# Side-chain substitutions in a minibinder against a Pseudomonas DUF7683 protein

The target was a DUF7683 domain-containing protein from Pseudomonas, possibly represented here by a single domain.

Target sequence: MNHIIFAFDKETEALGFEVHIPAMKIEELRIIMGWKDPEDEIYGYDLDAFQIEKLQLMLKNDFYDPQYLFQVVGHSD

Its site combined strand residues, including Ile4, Phe6, Phe8, Gln71, Val73 and His75, with loops bearing Thr12 to Leu15 and Ile42, Tyr43, Gly44 and Asp46. The binder, a helical protein of 92 residues, faced this surface mainly through helix 4.

Starting binder: SIEEELRKLHEDFKEERVKLVIKHYSKLYGVSEEKVKKIVEEIMKKLSKHLTPEIVDAVIATGDRNAVITAVAAFMALVQRHLRKALKAMQQ

Folding the sequences together gives this model.
């Protein structure tokens, strides 16, 4: 199971960019998202400001841009 | 061919994701699967410009399985966002 943060343009909803989450970060991701069940991990979740801040620290990547709305999604590859 | 395999992957993965989304949000919001399905179908029509046949053809032409899966995942993320808004509005 791999997770991606998708950044969608607020005005157009077009995909602007992606931030990939390393699989080895899954435990921290679960804590940040509050996921209790493996089924929870496969759906899309809007990210709030607190979650974005924690994810940026976890990834060492300042990806936040106020022109975008962010979701985290799980998928298999 | 690889293109035939990837086109099947695209369709099968999208179909599987749509079914899972319908079931999940039906349970989460207490709305019948039939009603959620109709809402999802309406949303997917509205958002079709974000995953057109031309976009799908271009993604498949890359030959990259992950690109095919990611394109579906991004589209379904948009669908889920709109679905959450629609279902929350019904709870008002």
């Amino acid at each position: 199971m791999n997770h991606i943060i998708f950044a969608f343009d607020k005005e157009t909803e077009a995909l602007g960019f992606e931030v990939h989450i390393p699989a080895m970060k899954i435990e921290e991701l679960r804590i940040i998202m509050g996921w209790k069940d493996p089924e929870d991990e496969i759906y899309g979740y809007d990210l709030d400001a607190f979650q974005i801040e924690k994810l940026q620290l976890m990834l060492k990547n300042d990806f936040y841009d106020p022109q975008y709305l962010f979701q985290v999604v799980g998928h298999s590859d | 061919s690889i293109e035939e395999e990837l086109r099947k992957l695209h369709e099968d993965f999208k179909e599987e994701r749509v079914k899972l989304v319908i079931k999940h949000y039906s349970k989460l919001y207490g709305v019948s699967e039939e009603k959620v399905k109709k809402i999802v179908e309406e949303i997917m029509k509205k958002l079709s410009k974000h995953l057109t046949p031309e976009i799908v053809d271009a993604v498949i032409a890359t030959g990259d399985r992950n690109a095919v899966i990611t394109a579906v995942a991004a589209f379904m993320a948009l669908v889920q966002r709109h679905l959450r808004k629609a279902l929350k509005a019904m709870q008002q």

Binding was never measured, and every structure and outcome below came from computational prediction. Each mutant was made from, and compared with, the best design at that point, termed the template. All swaps were in the binder.

## 1. H10F and Q80E

Set against the starting template, the H10F/Q80E mutant was predicted to bind better. Position 10, in helix 1, had no steady target contact as either residue. In helix 4, Glu80 kept the glutamine's hydrogen bond to the backbone of target Gly44 but lost its packing on Tyr43, although that reappeared in later models. Binder Arg81 gained packing on target Asp46. Neither swap could be credited alone, and both entered the template.

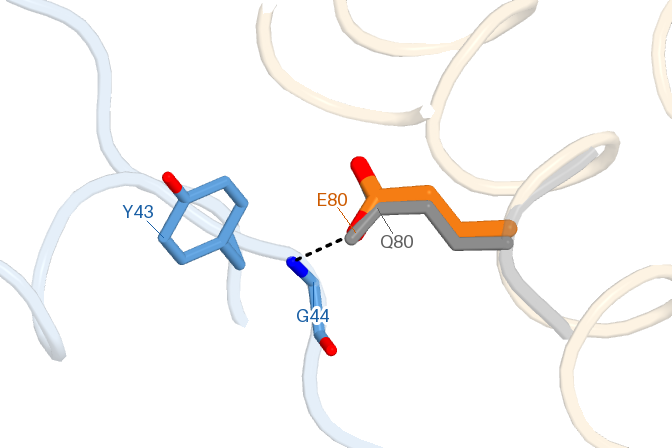
Q80E beside target Tyr43 and Gly44, with the old side chain gray, the new one orange and target residues blue. Each close-up shows one of several predicted models, with close polar atoms joined by dashes; only those that persist from model to model count as bonds in the text.

## 2. H24I

Introducing H24I left predicted affinity about the same. In helix 1, isoleucine kept the histidine's packing on target Tyr43 and added Ile42. Binder Tyr25 and Leu28 also reached Tyr43, and Ala74 reached target Leu15, while binder Leu20 lost Ile42. The added hydrophobic contact brought no evident benefit, and His24 was retained.

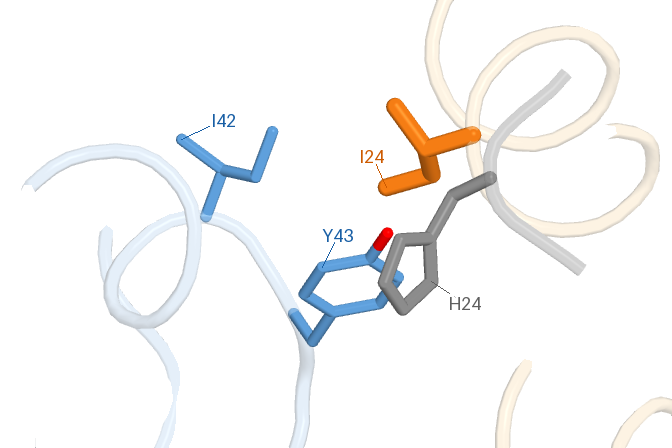
H24I with target Ile42 and Tyr43.

## 3. A73L

A73L was of interest because it improved predicted binding. In helix 4, alanine had packed only on target Phe6, whereas leucine also reached target Val73 and His75. The longer nonpolar side chain probably covered strand surface that a methyl group had left exposed. Leu73 was carried forward.

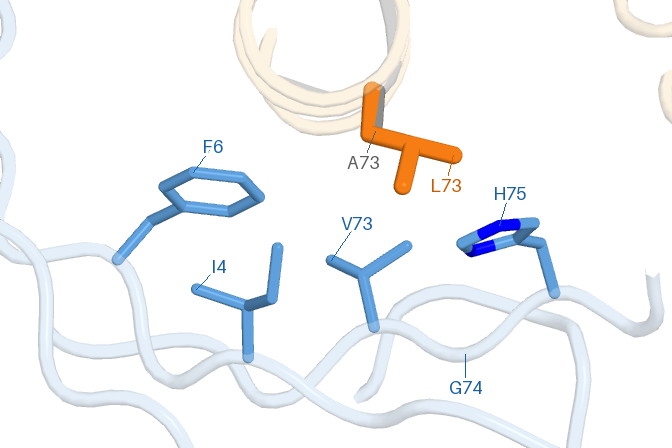
A73L among target Ile4, Phe6, Val73 and His75.

## 4. L20Y and E80L

Against the template, the L20Y/E80L mutant showed far inferior computed binding. In helix 1, Tyr20 packed on target Ile42 and Tyr43, which leucine had only grazed. Leu80, however, lost the glutamate's packing on Tyr43 and its hydrogen bond to the Gly44 backbone, a bond no leucine side chain can make. Binder Phe13 and Thr70 lost target His75 and Ile4, respectively, while Leu78 gained target Glu13. Either the missing bond or the added bulk could have been responsible, and neither swap was kept.

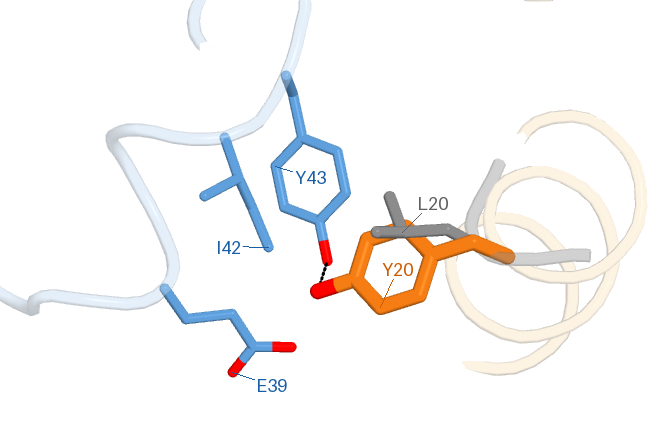
L20Y near target Glu39, Ile42 and Tyr43.

## 5. L78D

Introducing L78D sharply lowered predicted affinity. The aspartate, in helix 4, still lay against target Phe8, but binder Leu73 lost target Val73 and Arg81 lost its salt bridge to Asp46. Pressing a carboxylate against an aromatic face, near acidic target Glu13, probably carried a desolvation and electrostatic cost that leucine avoided. Leu78 stayed.

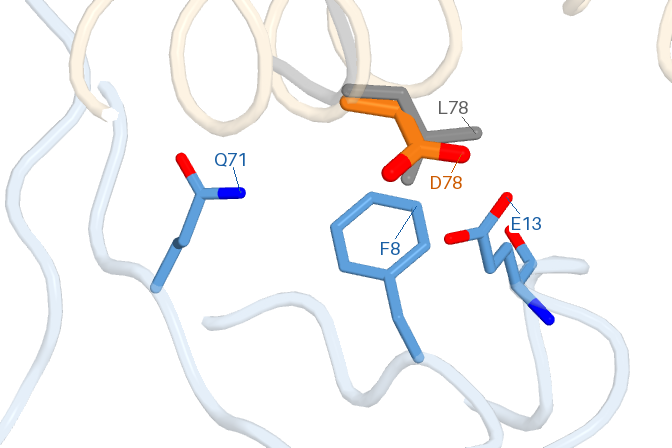
L78D with target Phe8, Glu13 and Gln71.

## 6. L73I

L73I merited attention because it impaired modelled binding. Isoleucine touched the same target residues as leucine, Phe6, Val73 and His75, so the contacts did not explain the decline. Its branching close to the backbone may have suited the helix or the available space less well. The template kept leucine.

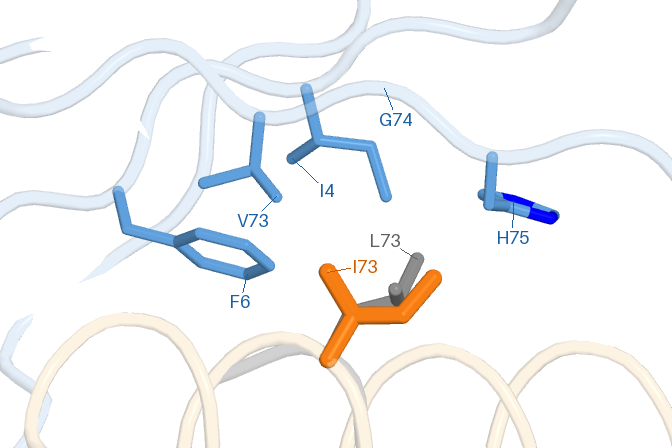
L73I among target Ile4, Phe6, Val73 and His75.

## 7. H50A and I69S

Compared with the template, the H50A/I69S mutant was predicted to bind far more weakly. His50, in helix 2, had packed on target Glu13 and Ala14, and Ile69, in helix 4, on target His75. Neither smaller replacement held a steady contact, and binder Leu73 also lost target Val73. Uncovering separate patches at once was the likely cause, though their shares could not be separated. Both swaps were discarded.

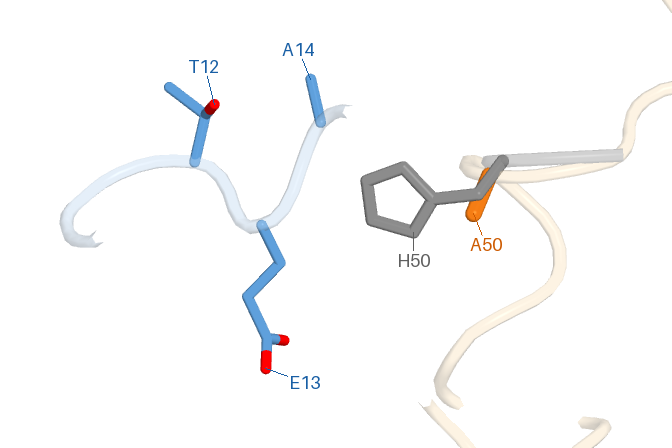
H50A beside target Thr12, Glu13 and Ala14.

## 8. S32P

With S32P introduced, predicted affinity was essentially maintained. This binder loop position made no steady target contact as serine or proline, and apparently tolerated proline's restricted backbone. The template was unchanged.

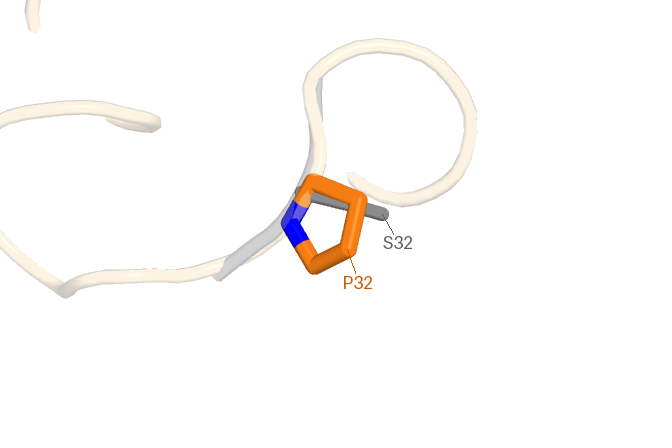
S32P, with no target residue close enough to be drawn.

## 9. A77Q

A77Q was informative because it weakened predicted binding. Ala77, in helix 4, had packed on target Phe8 and formed a backbone hydrogen bond with Gln71. Glutamine packed on target Phe6, Phe8 and Val73 but lost that bond. Elsewhere, binder Arg17 lost its hydrogen bond to the target's Gly74 backbone, Thr70 lost Ile4, and Leu73 lost Val73. A long polar side chain probably crowded this closely fitted, nonpolar spot, and alanine was retained.

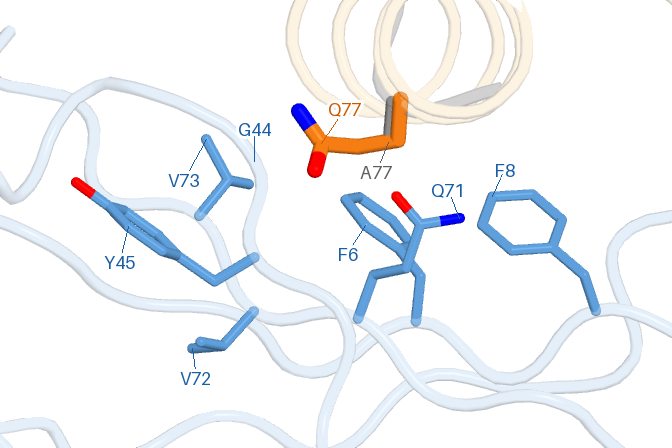
A77Q surrounded by target Phe6, Phe8, Gln71 and Val73.

## 10. L20I and R84G

Set against the template, the L20I/R84G mutant had inferior predicted binding. Ile20 packed on target Tyr43, where leucine had only brushed Ile42 and Tyr43, and binder Leu78 gained target Glu13. Gly84, in helix 4, gave up the arginine's salt bridge to target Asp46 and its hydrogen bonds to Gln71 and the Gly44 backbone. Losing this polar network, along with glycine's poor helix propensity, offered a plausible explanation, although R84G was not tested alone. Neither swap was adopted.

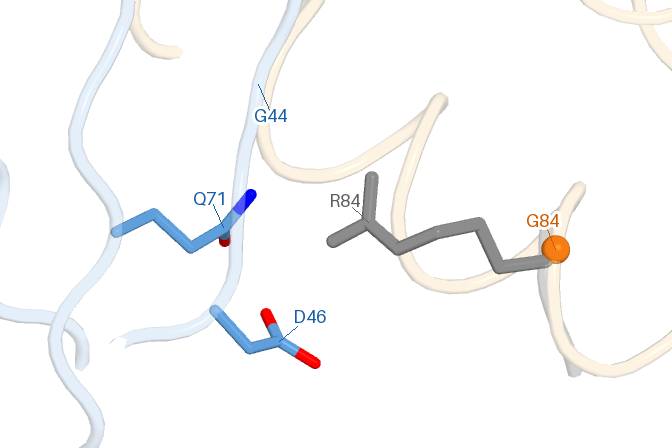
R84G with target Gly44, Asp46 and Gln71.

## 11. R17Y and A74F

Introducing R17Y and A74F greatly reduced computed affinity. In helix 1, Tyr17 kept the arginine's hydrogen bond to the backbone of target Ile42 but not that to Gly74. In helix 4, Phe74 extended the alanine's packing on target Phe6 to Phe8 and Leu15, while binder Thr70 lost Ile4. The new ring may have been too large for the space over the target's phenylalanines, but Tyr17 could also have contributed. Both swaps were dropped.

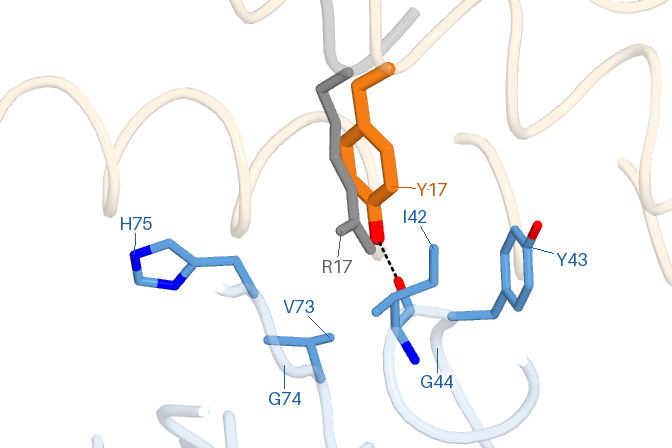
R17Y near target Ile42, Tyr43 and Gly74.

## 12. R17K

R17K deserved notice because it strengthened predicted binding. Lysine kept the hydrogen bond to the target's Ile42 backbone and lost that to Gly74, and binder Leu73 lost target Val73. The contacts therefore did not account for the gain, though a compact amine may have fitted more easily than a broad guanidinium group. The result suggested that losing the Gly74 bond was not what had harmed the preceding mutant. Lys17 joined the template.

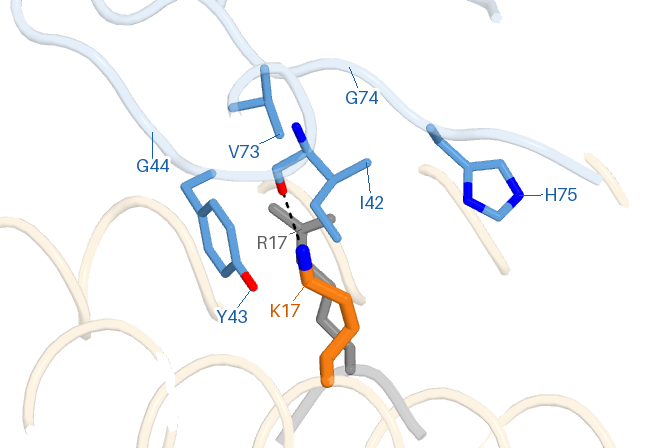
R17K near target Ile42, Tyr43 and Gly74.

## 13. R81K

The R81K mutant was about level with the template in predicted binding. In helix 4, arginine had formed a salt bridge with target Asp46, whereas lysine formed one with target Glu13. The position evidently lay within reach of either acid, with no preference apparent. Arg81 remained.

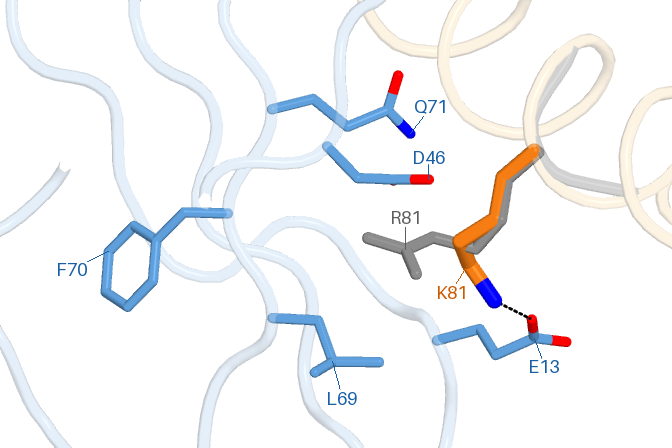
R81K with target Glu13, Asp46 and Gln71.

## 14. H50F

Introducing H50F left modelled affinity much as it was. In the current template, His50 packed on target Glu13 and hydrogen-bonded to the Thr12 backbone. Phenylalanine lost the bond but packed on Glu13 and Ala14, suggesting that a ring covering this loop could suffice. Histidine was kept.

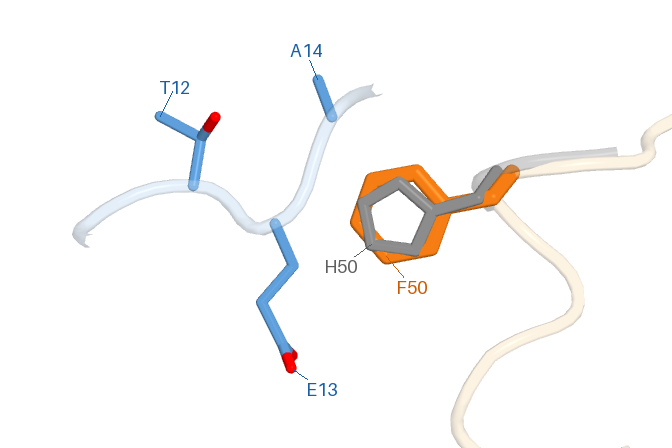
H50F beside target Thr12, Glu13 and Ala14.

## 15. K17N and A74W

K17N with A74W was of interest because it severely impaired predicted binding. The shorter Asn17 lost the lysine's hydrogen bond to the target's Ile42 backbone and made no steady contact. Trp74 spread from target Phe6 onto Phe8 and Leu15, and binder His50 lost its bond to Thr12. The resemblance to the Phe74 mutant pointed to crowding at position 74, but both mutants also altered position 17, so this remained an inference. Neither swap was retained.

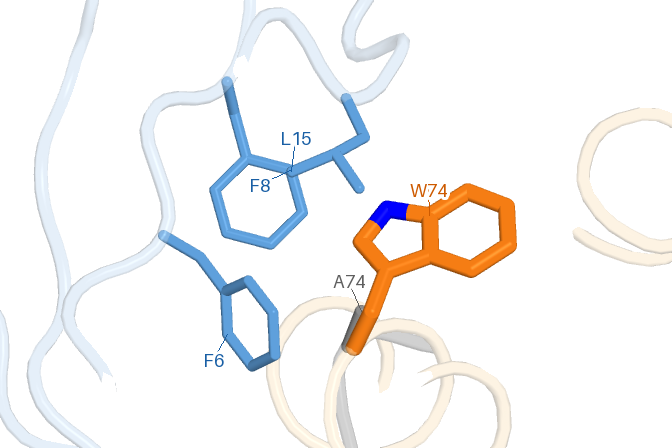
A74W against target Phe6, Phe8 and Leu15.

## 16. R81F

Predicted binding of the R81F mutant was hard to distinguish from that of the template. Phenylalanine replaced the salt bridge to target Asp46 with packing on Asp46 and Leu69. Together with R81K, this implied that the salt bridge was replaceable and positive charge here was optional. The template kept Arg81.

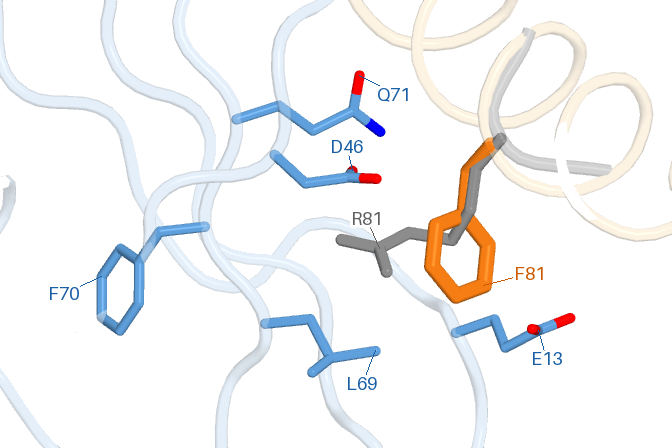
R81F with target Glu13, Asp46 and Leu69.

## 17. F13H

Introducing F13H lowered predicted affinity. Binder Phe13, in helix 1, had packed on target His75, whereas histidine made no steady contact. The smaller, more polar ring probably covered this residue less effectively, and phenylalanine was retained.

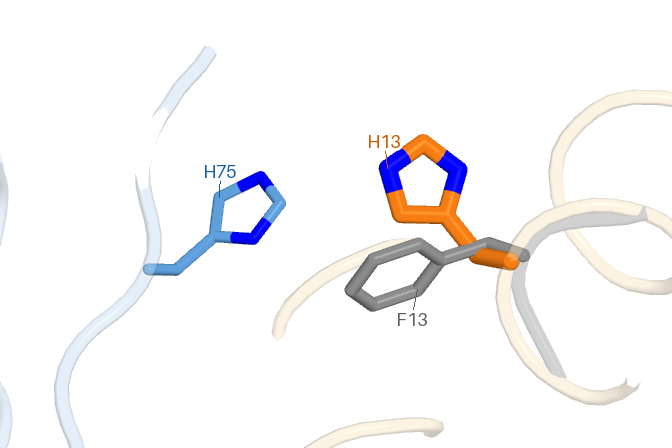
F13H beside target His75.

## The final design and the target's preferences

The best design carried H10F, R17K, A73L and Q80E. It was predicted to bind far better than the starting binder, with a confidently modelled interface.

Final binder: SIEEELRKLFEDFKEEKVKLVIKHYSKLYGVSEEKVKKIVEEIMKKLSKHLTPEIVDAVIATGDRNAVITAVLAFMALVERHLRKALKAMQQ

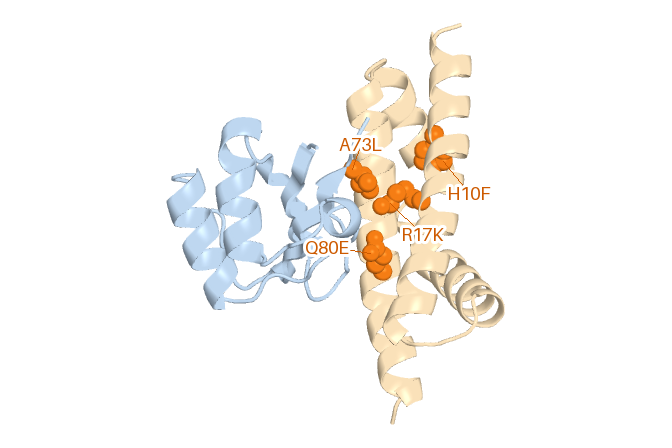
The final complex, with the target pale blue, the binder pale orange and side chains that differ from the start as orange spheres.

The predictions favored a closely fitted, largely nonpolar face of helix 4 over target Phe6, Phe8 and His75, formed by binder Ile69, Thr70, Leu73, Ala74, Ala77 and Leu78. Leucine surpassed both alanine and isoleucine at position 73, alanine was preferred to glutamine at 77, and leucine to aspartate at 78. From helix 1, phenylalanine at 13 was favored for covering target His75, and lysine at 17 for reaching the Ile42 backbone.

Paired swaps gave less certain support for keeping alanine at binder position 74, a hydrophobic side chain at 69, a ring at 50, a hydrogen-bonding residue at 80 facing target Gly44, and arginine at 84 facing Asp46. Positions 24, 32 and 81 tolerated the alternatives tried.

The models argued against placing charge or polar bulk on the target's aromatic patch and, more tentatively, against large rings at position 74 or trimming side chains that reached the target's loops. Touching more target residues did not by itself improve predicted binding.